# Mutating an antibody Fv against a cupin domain

The target was a cupin type-2 domain-containing protein from Chloroflexota.

Target sequence: MPFCNIKSRPELEVAPNAMTKTFWGENMLLSLIKLQPHTEVPTHRHTHEQVGIVLEGEVLLWIGNEQCLLKSGDCFIVPSNVDHGACTEASHSLIADIFSPIREEFIY

Starting Fv, numbered sequentially along each chain: VH: DVKLQESGGGLVQPGGSLKLSCAASGFTFSDYHMSWVRQTPEKRLEWVAYINDDGDNTYYPDTVKGRFTISRDNAKNTLYLQMNSLKEDTAMYYCARKDNDRKNPLLMDVWGAGTTVTVSS VL: DIQMTQSPSSLSASLGGKVTITCKASQDIQKFVAWYQHKPGKGPRLLIHYASRLEPGIPSRFSGSGSGRDYSFSISNLEPEDIATYYCLQTPKGFTFGGGTKLEIK

Predicted complex (target, then binder):
């Protein structure tokens, strides 16, 4: 079923105060993650390539040896196995991420 | 009691090699990313290597890329810098810890006192 | 690569006075600038991060400000212990230090 119902989709916890809703096809997974203010997603890595866009608010993102404060409309690329993490300050953030291949821990 | 102690500096001829060590104590070494930074005789500070907590991610500036290799042994709480094909590399070399607990996680918060490398023809 | 132009290269000032050091980045660094104090025989000491945030235990006579490409660092009520070389550092892309400012107190 190609059309997704975000409203009815249960949330998954990624980290304290960081909740996502995911949808997937054969080779790609979409994650819509909401970070509350003053929230951190600790530094981690995965084999899946990740691309993303900030839909709302602001987020500080570090990828490898670089970092950037991203705002609505800003995009990013996380290559396979590169360390990355994120945090918010006073502003919340809504981020759309796409993973390829599918991250198995994010299917439900 | 966070401490970093560099060692292995010395006099080396151009084209030679040298391996520096940095012993870490007072914190969980395997939780932290690490860097090497050097101070030239002209008193300029230059970043020379970065390594993540388990060693899978490393980065170098162009000035040393291909000649220097950063590594770590988490069981021994030790950081290393292998320096090959030495040339204009005379400097005081510092080991530095990245601060993982701040919104600027790439920042170096604790440094050692340094070890001197002299490349002399 | 991001260049950091730090000025002046040296300063001489009186006890109790105030000094200001500047760093200009070659591009916008979004306040991701740190200031370090370096004394001979010791490792550099982090004073300020994110342009204006003091590290724990650093006296309030140290201050920082700025945005975009232009940043300033000031020491007020100068004390003898402030004799050192001071450096700015950008962290968004690689790590580039300013050229340093040697502070002497007369």
């Amino acid at each position: 079923m190609p059309f997704c119902n975000i409203k009815s989709r249960p949330e998954l916890e990624v980290a304290p105060n960081a909740m996502t809703k995911t949808f997937w096809g054969e080779n790609m997974l979409l994650s819509l993650i909401k970070l509350q203010p003053h929230t951190e997603v600790p530094t981690h890595r995965h084999t899946h390539e990740q691309v993303g866009i900030v839909l709302e608010g602001e987020v500080l993102l570090w990828i490898g040896n670089e970092q950037c404060l991203l705002k609505s409309g800003d995009c990013f690329i996380v290559p396979s196995n590169v360390d990355h993490g994120a945090c918010t300050e006073a502003s919340h953030s809504l981020i759309a991420d796409i993973f390829s291949p599918i991250r198995e821990e994010f299917i439900y | 009691d966070v401490k970093l102690q560099e060692s292995g500096g010395g006099l080396v001829q151009p084209g030679g090699s040298l391996k520096l060590s940095c012993a870490a104590s007072g914190f969980t070494f395997s939780d932290y990313h690490m860097s090497w930074v050097r101070q030239t005789p002209e008193k300029r500070l230059e970043w020379v290597a970065y390594i993540n907590d388990d060693g899978d991610n490393t980065y170098y500036p162009d000035t040393v890329k291909g000649r220097f290799t950063i590594s770590r042994d988490n069981a021994k709480n030790t950081l290393y810098l292998q320096m090959n094909s030495l040339k204009e590399d005379t400097a005081m070399y510092y080991c530095a810890r990245k601060d993982n607990d701040r919104k600027n996680p790439l920042l170096m918060d604790v440094w050692g006192a340094g070890t001197t490398v002299t490349v002399s023809s | 690569d991001i260049q950091m132009t730090q000025s002046p290269s040296s300063l001489s000032a009186s006890l109790g006075g105030k000094v200001t050091i500047t760093c200009k980045a070659s591009q916008d660094i979004q306040k991701f600038v740190a200031w370090y104090q370096h004394k001979p025989g010791k490792g550099p000491r982090l004073l300020i991060h994110y342009a204006s945030r003091l590290e724990p235990g650093i006296p309030s006579r140290f201050s920082g400000s700025g945005s975009g490409r232009d940043y300033s660092f000031s020491i007020s009520n100068l004390e003898p212990e402030d004799i050192a070389t001071y450096y700015c550092l950008q962290t968004p892309k690689g790590f580039t230090f300013g050229g340093g400012t040697k502070l002497e107190i007369k």

Every structure and binding outcome here was predicted by computer, and none was measured in the lab.

## Heavy D54E and R102P

Heavy D54E with R102P was predicted to boost binding. Heavy Glu54 kept the aspartate's salt bridge to target Arg45, while heavy Pro102 packed against target Glu40, where arginine had made no steady contact. The added packing may have helped, but neither mutation was tested alone. This variant became the parent.

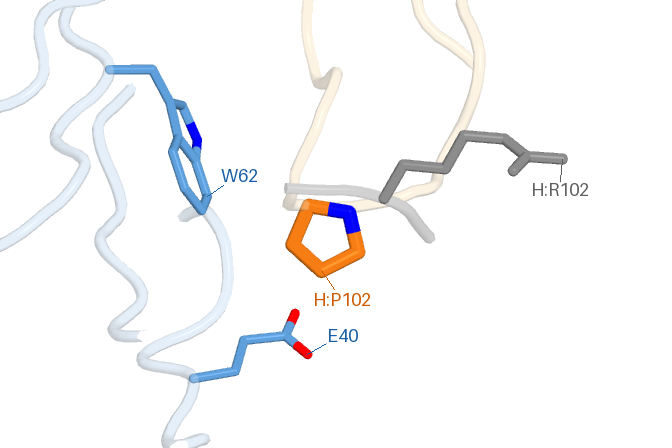
Heavy R102P near target Glu40 and Trp62, with the old side chain gray, the new one orange and target residues blue. The close-ups each come from a single predicted structure, whose polar contacts are dashed; the description keeps to bonds found in a majority of the models.

## Heavy P105Q and L106Y, light G94T

Heavy P105Q and L106Y with light G94T badly underperformed the parent in silico and were dropped. Heavy Pro105 had rested on target Trp62, heavy Leu106 had covered target Asn65 through Gln67, and light Gly94 had grazed that stretch. The variant could not be placed reliably, so crowding by the larger replacements is only a guess.

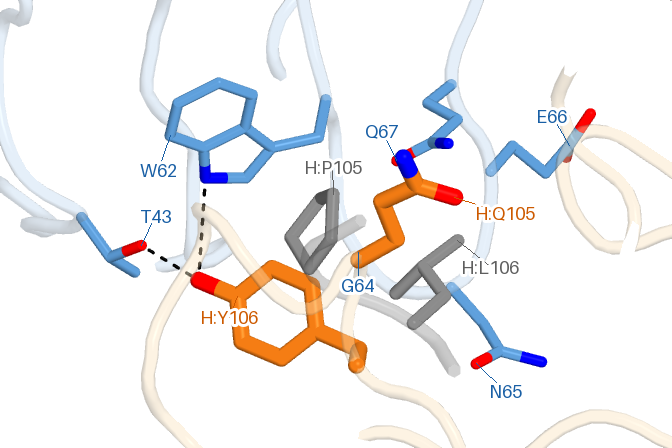
Heavy L106Y and P105Q beside target Thr43, Trp62 and Gly64 through Gln67.

## Heavy K103R and P105T, light P92A

With heavy K103R, heavy P105T and light P92A, the Fv was predicted to bind better. Heavy Arg103 retained lysine's packing and salt bridge with target Glu89 and added a hydrogen bond to the target Thr88 backbone, plausibly using arginine's extra donors. Heavy Thr105 only brushed target Thr43 and Trp62.

Light Ala92 kept proline's backbone hydrogen bond to target Gln67, and light Thr91 and Gly94 gained backbone bonds to target Gln67 and Asn65, respectively. The mutations were carried forward together, their separate contributions unknown.

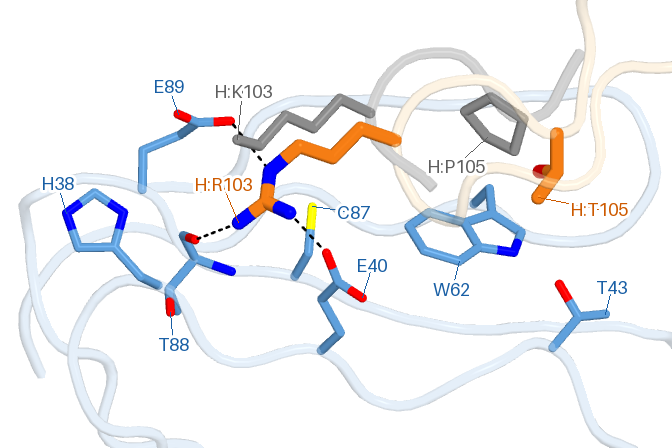
Heavy K103R and P105T among target residues including Trp62, Thr88 and Glu89.

## Heavy P102R and R103N

Heavy P102R plus R103N left predicted binding about the same. Neither new residue held a steady contact, giving up proline's packing on target Glu40 and Trp62 and arginine's bonds to target Thr88 and Glu89. The contacts did not explain why this cost so little. The parent stayed.

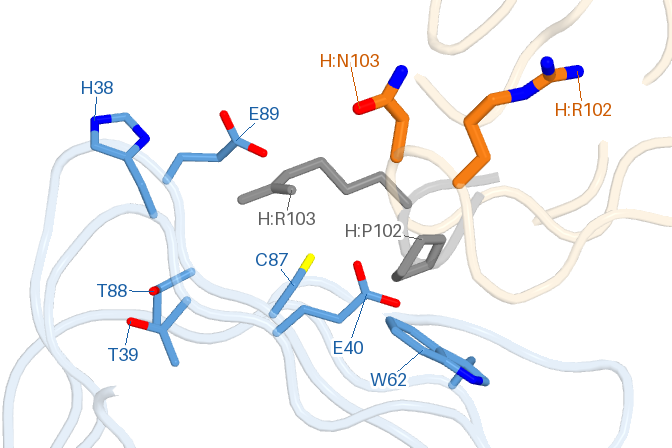
Heavy P102R and R103N near target Glu40, Trp62, Thr88 and Glu89.

## Heavy R103D and L106I, light Q30D

Combining heavy R103D, heavy L106I and light Q30D was predicted to diminish binding sharply, so the parent remained. No trustworthy binding geometry emerged. Heavy Asp103 may have repelled target Glu89, but heavy Leu106's packing and light Gln30's hydrogen bond to the target Leu69 backbone were also at stake.

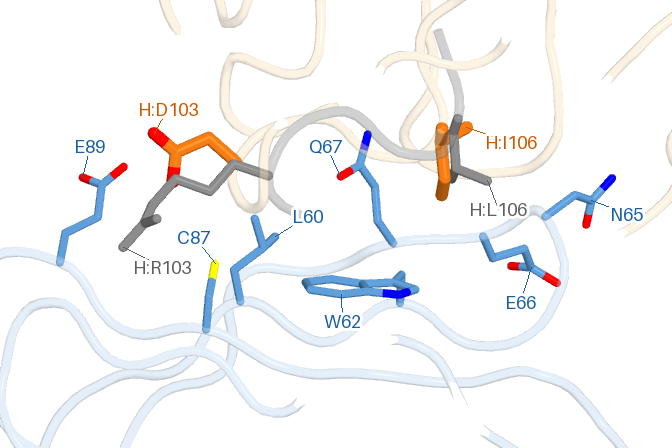
Heavy L106I and R103D with target Asn65 through Gln67 and Glu89.

## Heavy P102G, light Q30Y

The variant carrying heavy P102G and light Q30Y was predicted to bind far worse and was discarded. Heavy Gly102 merely skimmed target Glu40 and lost target Trp62. Light Tyr30 traded glutamine's hydrogen bond and packing at target Leu69 for packing on target Cys68. Either loss, or a floppier loop, could have been responsible.

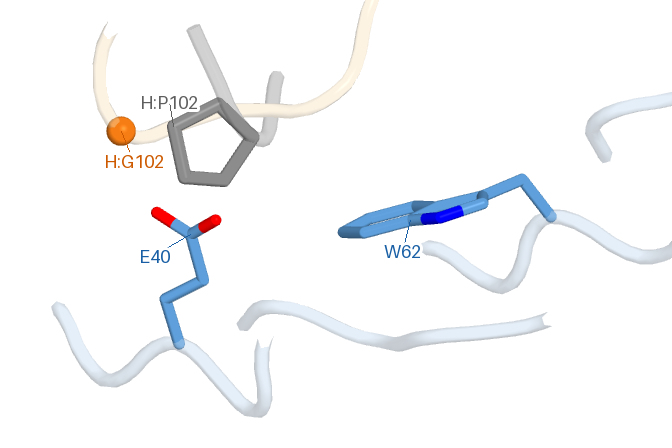
Heavy P102G beside target Glu40 and Trp62.

## Light K93T

Light K93T underperformed in silico and was not kept. Both side chains packed on target Glu66, so the contacts offered no clear reason. Lysine's positive charge may have suited that acidic neighbor even without a salt bridge.

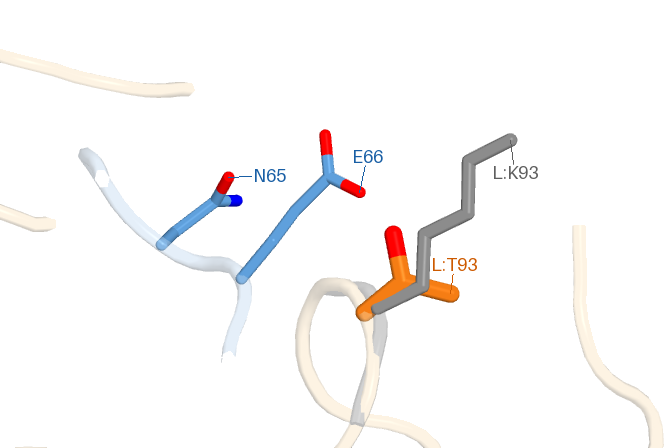
Light K93T next to target Asn65 and Glu66.

## Heavy K98H

Heavy K98H was predicted to boost binding and joined the parent. Neither residue touched the target steadily, and light Arg53 lost its salt bridge to target Glu89. The contacts did not account for the gain, though an indirect effect on the shape of CDR-H3 is possible.

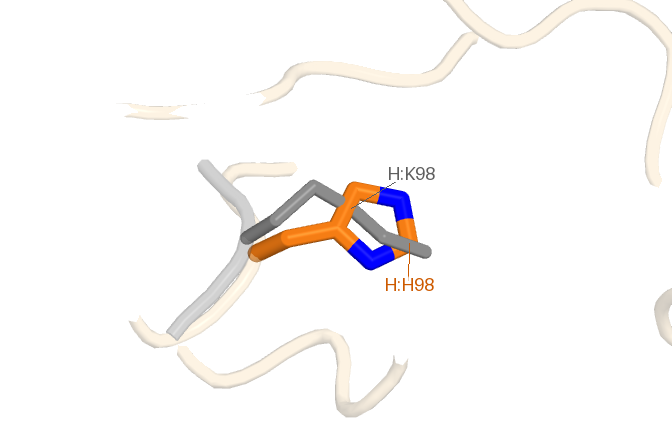
Heavy K98H, with no target residue close enough to draw.

## Light F32Y

Light F32Y alone was predicted to diminish binding greatly, and phenylalanine stayed. Tyrosine still packed on target Leu60 and Gln67 but lost target Cys68, while heavy Asp56 gained packing on target Arg45. The added hydroxyl may have been too bulky or too polar for this partly hydrophobic patch.

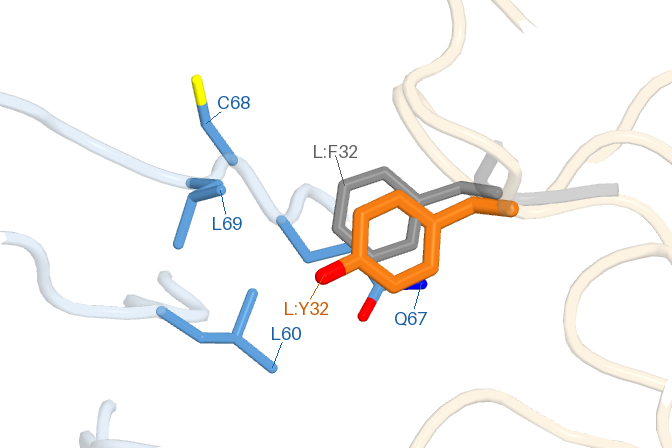
Light F32Y against target Leu60, Gln67, Cys68 and Leu69.

## Heavy N57L and P102I, light F32S

Together, heavy N57L, heavy P102I and light F32S severely underperformed in silico and were set aside. The modelled complex was too uncertain to interpret. Leucine could not have reproduced heavy Asn57's side-chain hydrogen bonds to the backbone of target Asn81 and Asp83, and serine lacked light Phe32's packing surface. The effect of heavy Ile102 could not be separated.

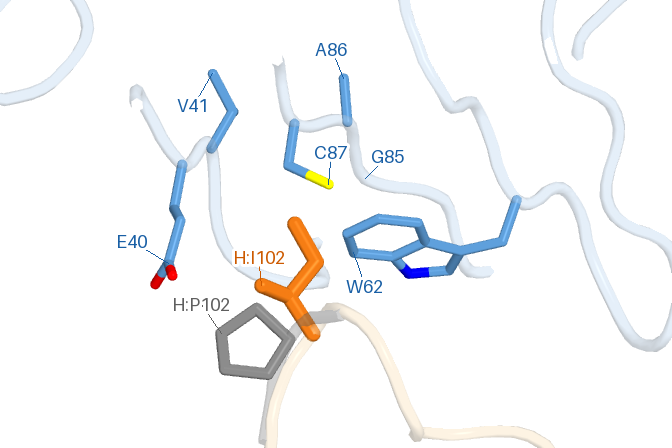
Heavy P102I, laid onto the parent's pose, near target Glu40, Trp62 and Cys87.

## Heavy P102A

Heavy P102A made essentially no difference to predicted binding. Alanine packed on target Glu40 and Trp62 as proline had, suggesting that a small nonpolar side chain sufficed without the ring. The parent kept proline.

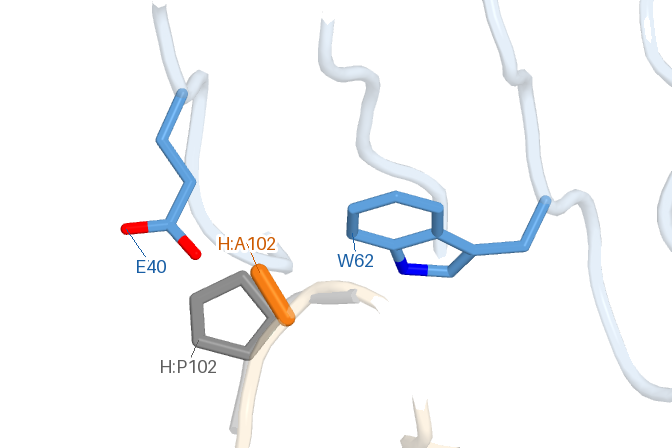
Heavy P102A facing target Glu40 and Trp62.

## Light E55H and T91I

Light E55H with T91I roughly matched the parent in silico and was not adopted. Light position 55 had no steady target contact either way. Light Ile91 lost threonine's side-chain hydrogen bond to target Gln67 but preserved the backbone one.

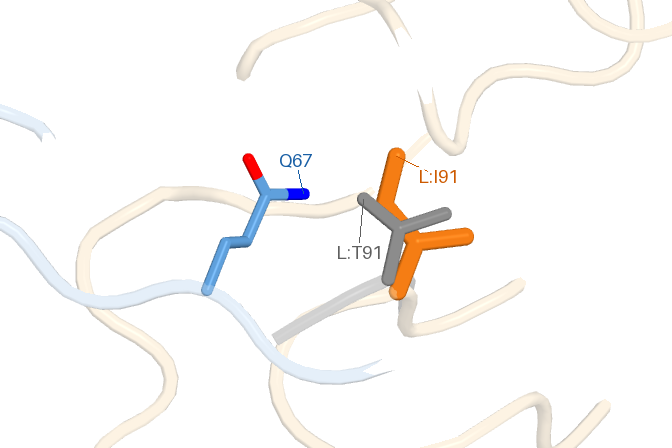
Light T91I beside target Gln67.

## Light T91I

On its own, light T91I was predicted to bind about as well as the parent, which was retained. Again the backbone bond to target Gln67 survived, implying that threonine's hydroxyl was dispensable.

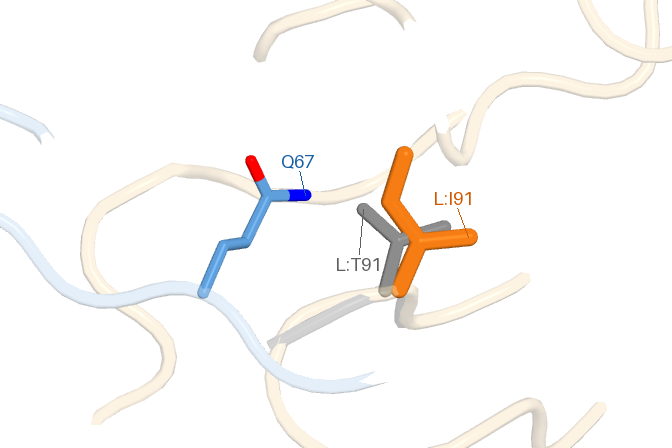
Light T91I with target Gln67.

## Heavy N52H and L106V

After heavy N52H and L106V, the Fv was predicted to bind much worse, and neither was kept. Its position on the target was unresolved. Histidine might have disrupted heavy Asn52's hydrogen bond to target Asp83, or valine might have been too short to cover target Asn65 through Gln67.

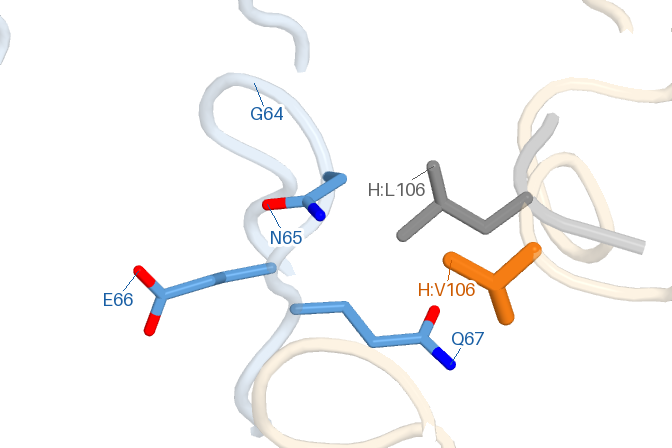
Heavy L106V alongside target Gly64 through Gln67.

## Heavy E54L and D56P, light F95Y

Heavy E54L and D56P with light F95Y were predicted to diminish binding and were dropped. Heavy Leu54 replaced the salt bridge to target Arg45 with packing, and light Tyr95 barely reached target Asn65, where phenylalanine had packed. Heavy Pro56 grazed target Arg45 and removed a negative charge near target Asp83, but any relief was apparently outweighed.

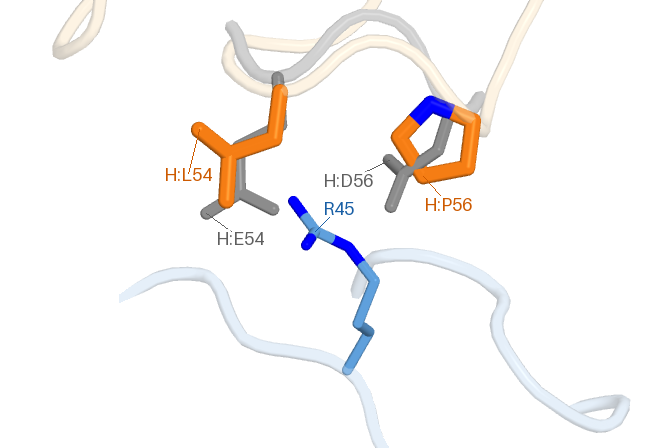
Heavy E54L and D56P around target Arg45.

## Heavy P102A, light E55H

Pairing heavy P102A with light E55H gave about the same predicted binding, so the parent stood. Heavy Ala102 again maintained packing on target Glu40 and Trp62, and light His55, like the glutamate before it, formed no lasting contact.

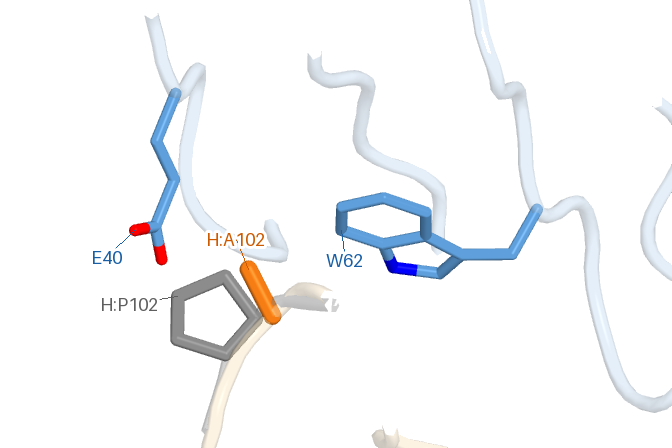
Heavy P102A near target Glu40 and Trp62.

## Heavy R103H, light F32L

Heavy R103H with light F32L underperformed by a wide margin in silico and was rejected. Heavy His103 still packed on target Glu40 and Cys87 and hydrogen-bonded to the former, but lost arginine's salt bridges to target Glu40 and Glu89 and its bond to target Thr88. Light Leu32 lost target Cys68 and heavy Leu106 lost target Glu66, although light Arg53 regained target Glu89. Since heavy Arg103 had once been replaced at little cost, light F32L was the likelier cause, though it was not isolated.

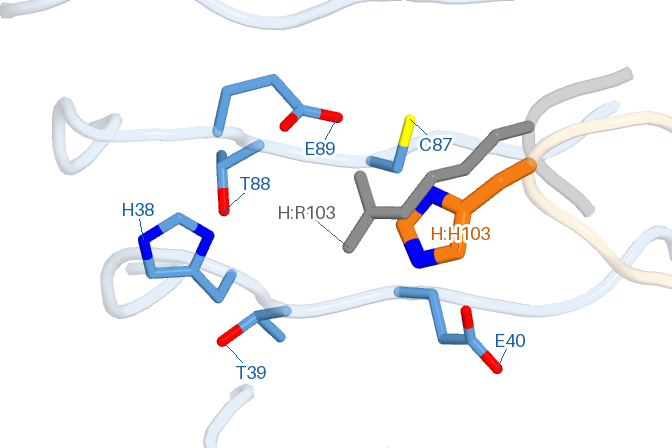
Heavy R103H amid target Glu40, Cys87, Thr88 and Glu89.

## The resulting design

The best design was the parent established by heavy K98H, which also carried heavy D54E, R102P, K103R and P105T and light P92A. It was predicted to bind far better than the starting Fv, with a confidently modelled interface.

Final sequence: VH: DVKLQESGGGLVQPGGSLKLSCAASGFTFSDYHMSWVRQTPEKRLEWVAYINDEGDNTYYPDTVKGRFTISRDNAKNTLYLQMNSLKEDTAMYYCARHDNDPRNTLLMDVWGAGTTVTVSS VL: DIQMTQSPSSLSASLGGKVTITCKASQDIQKFVAWYQHKPGKGPRLLIHYASRLEPGIPSRFSGSGSGRDYSFSISNLEPEDIATYYCLQTAKGFTFGGGTKLEIK

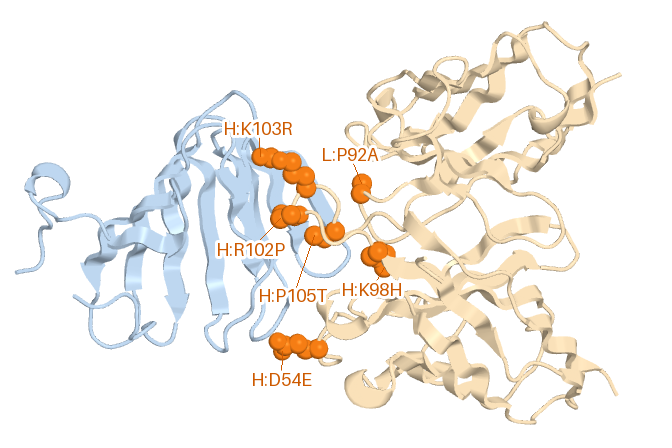
The whole final complex, with the target pale blue, the binder pale orange and side chains that differ from the start as orange spheres.

## What this target wants from a binder

The predictions favored a close fit along target Asn65 through Leu69. The clearest requirement was phenylalanine at light 32, where even tyrosine was costly, and lysine was preferred to threonine at light 93, beside target Glu66. Light 91, 92 and 94 supplied backbone hydrogen bonds, and light 91 tolerated isoleucine. Heavy Leu106 and light Phe95 provided packing, and light Gln30 a hydrogen bond. Variants replacing these fared worse, though always with other mutations present.

Around target Arg45, Asn81 and Asp83, the favored designs had an acidic residue at heavy 54 and hydrogen-bonding asparagines at heavy 52 and 57, again on evidence from combined mutations. Proline or alanine at heavy 102 fitted against target Glu40 and Trp62, and arginine at heavy 103 complemented target Glu40 and Glu89, although heavy Arg102 with Asn103 did about as well. Histidine was favored over lysine at heavy 98 without steady target contact.

The predictions argued most directly against altering light Phe32. More tentatively, they disfavored a negative charge at heavy 103, glycine at heavy 102, reshaping heavy Leu106, and swapping the polar CDR-H2 contacts for hydrophobic ones.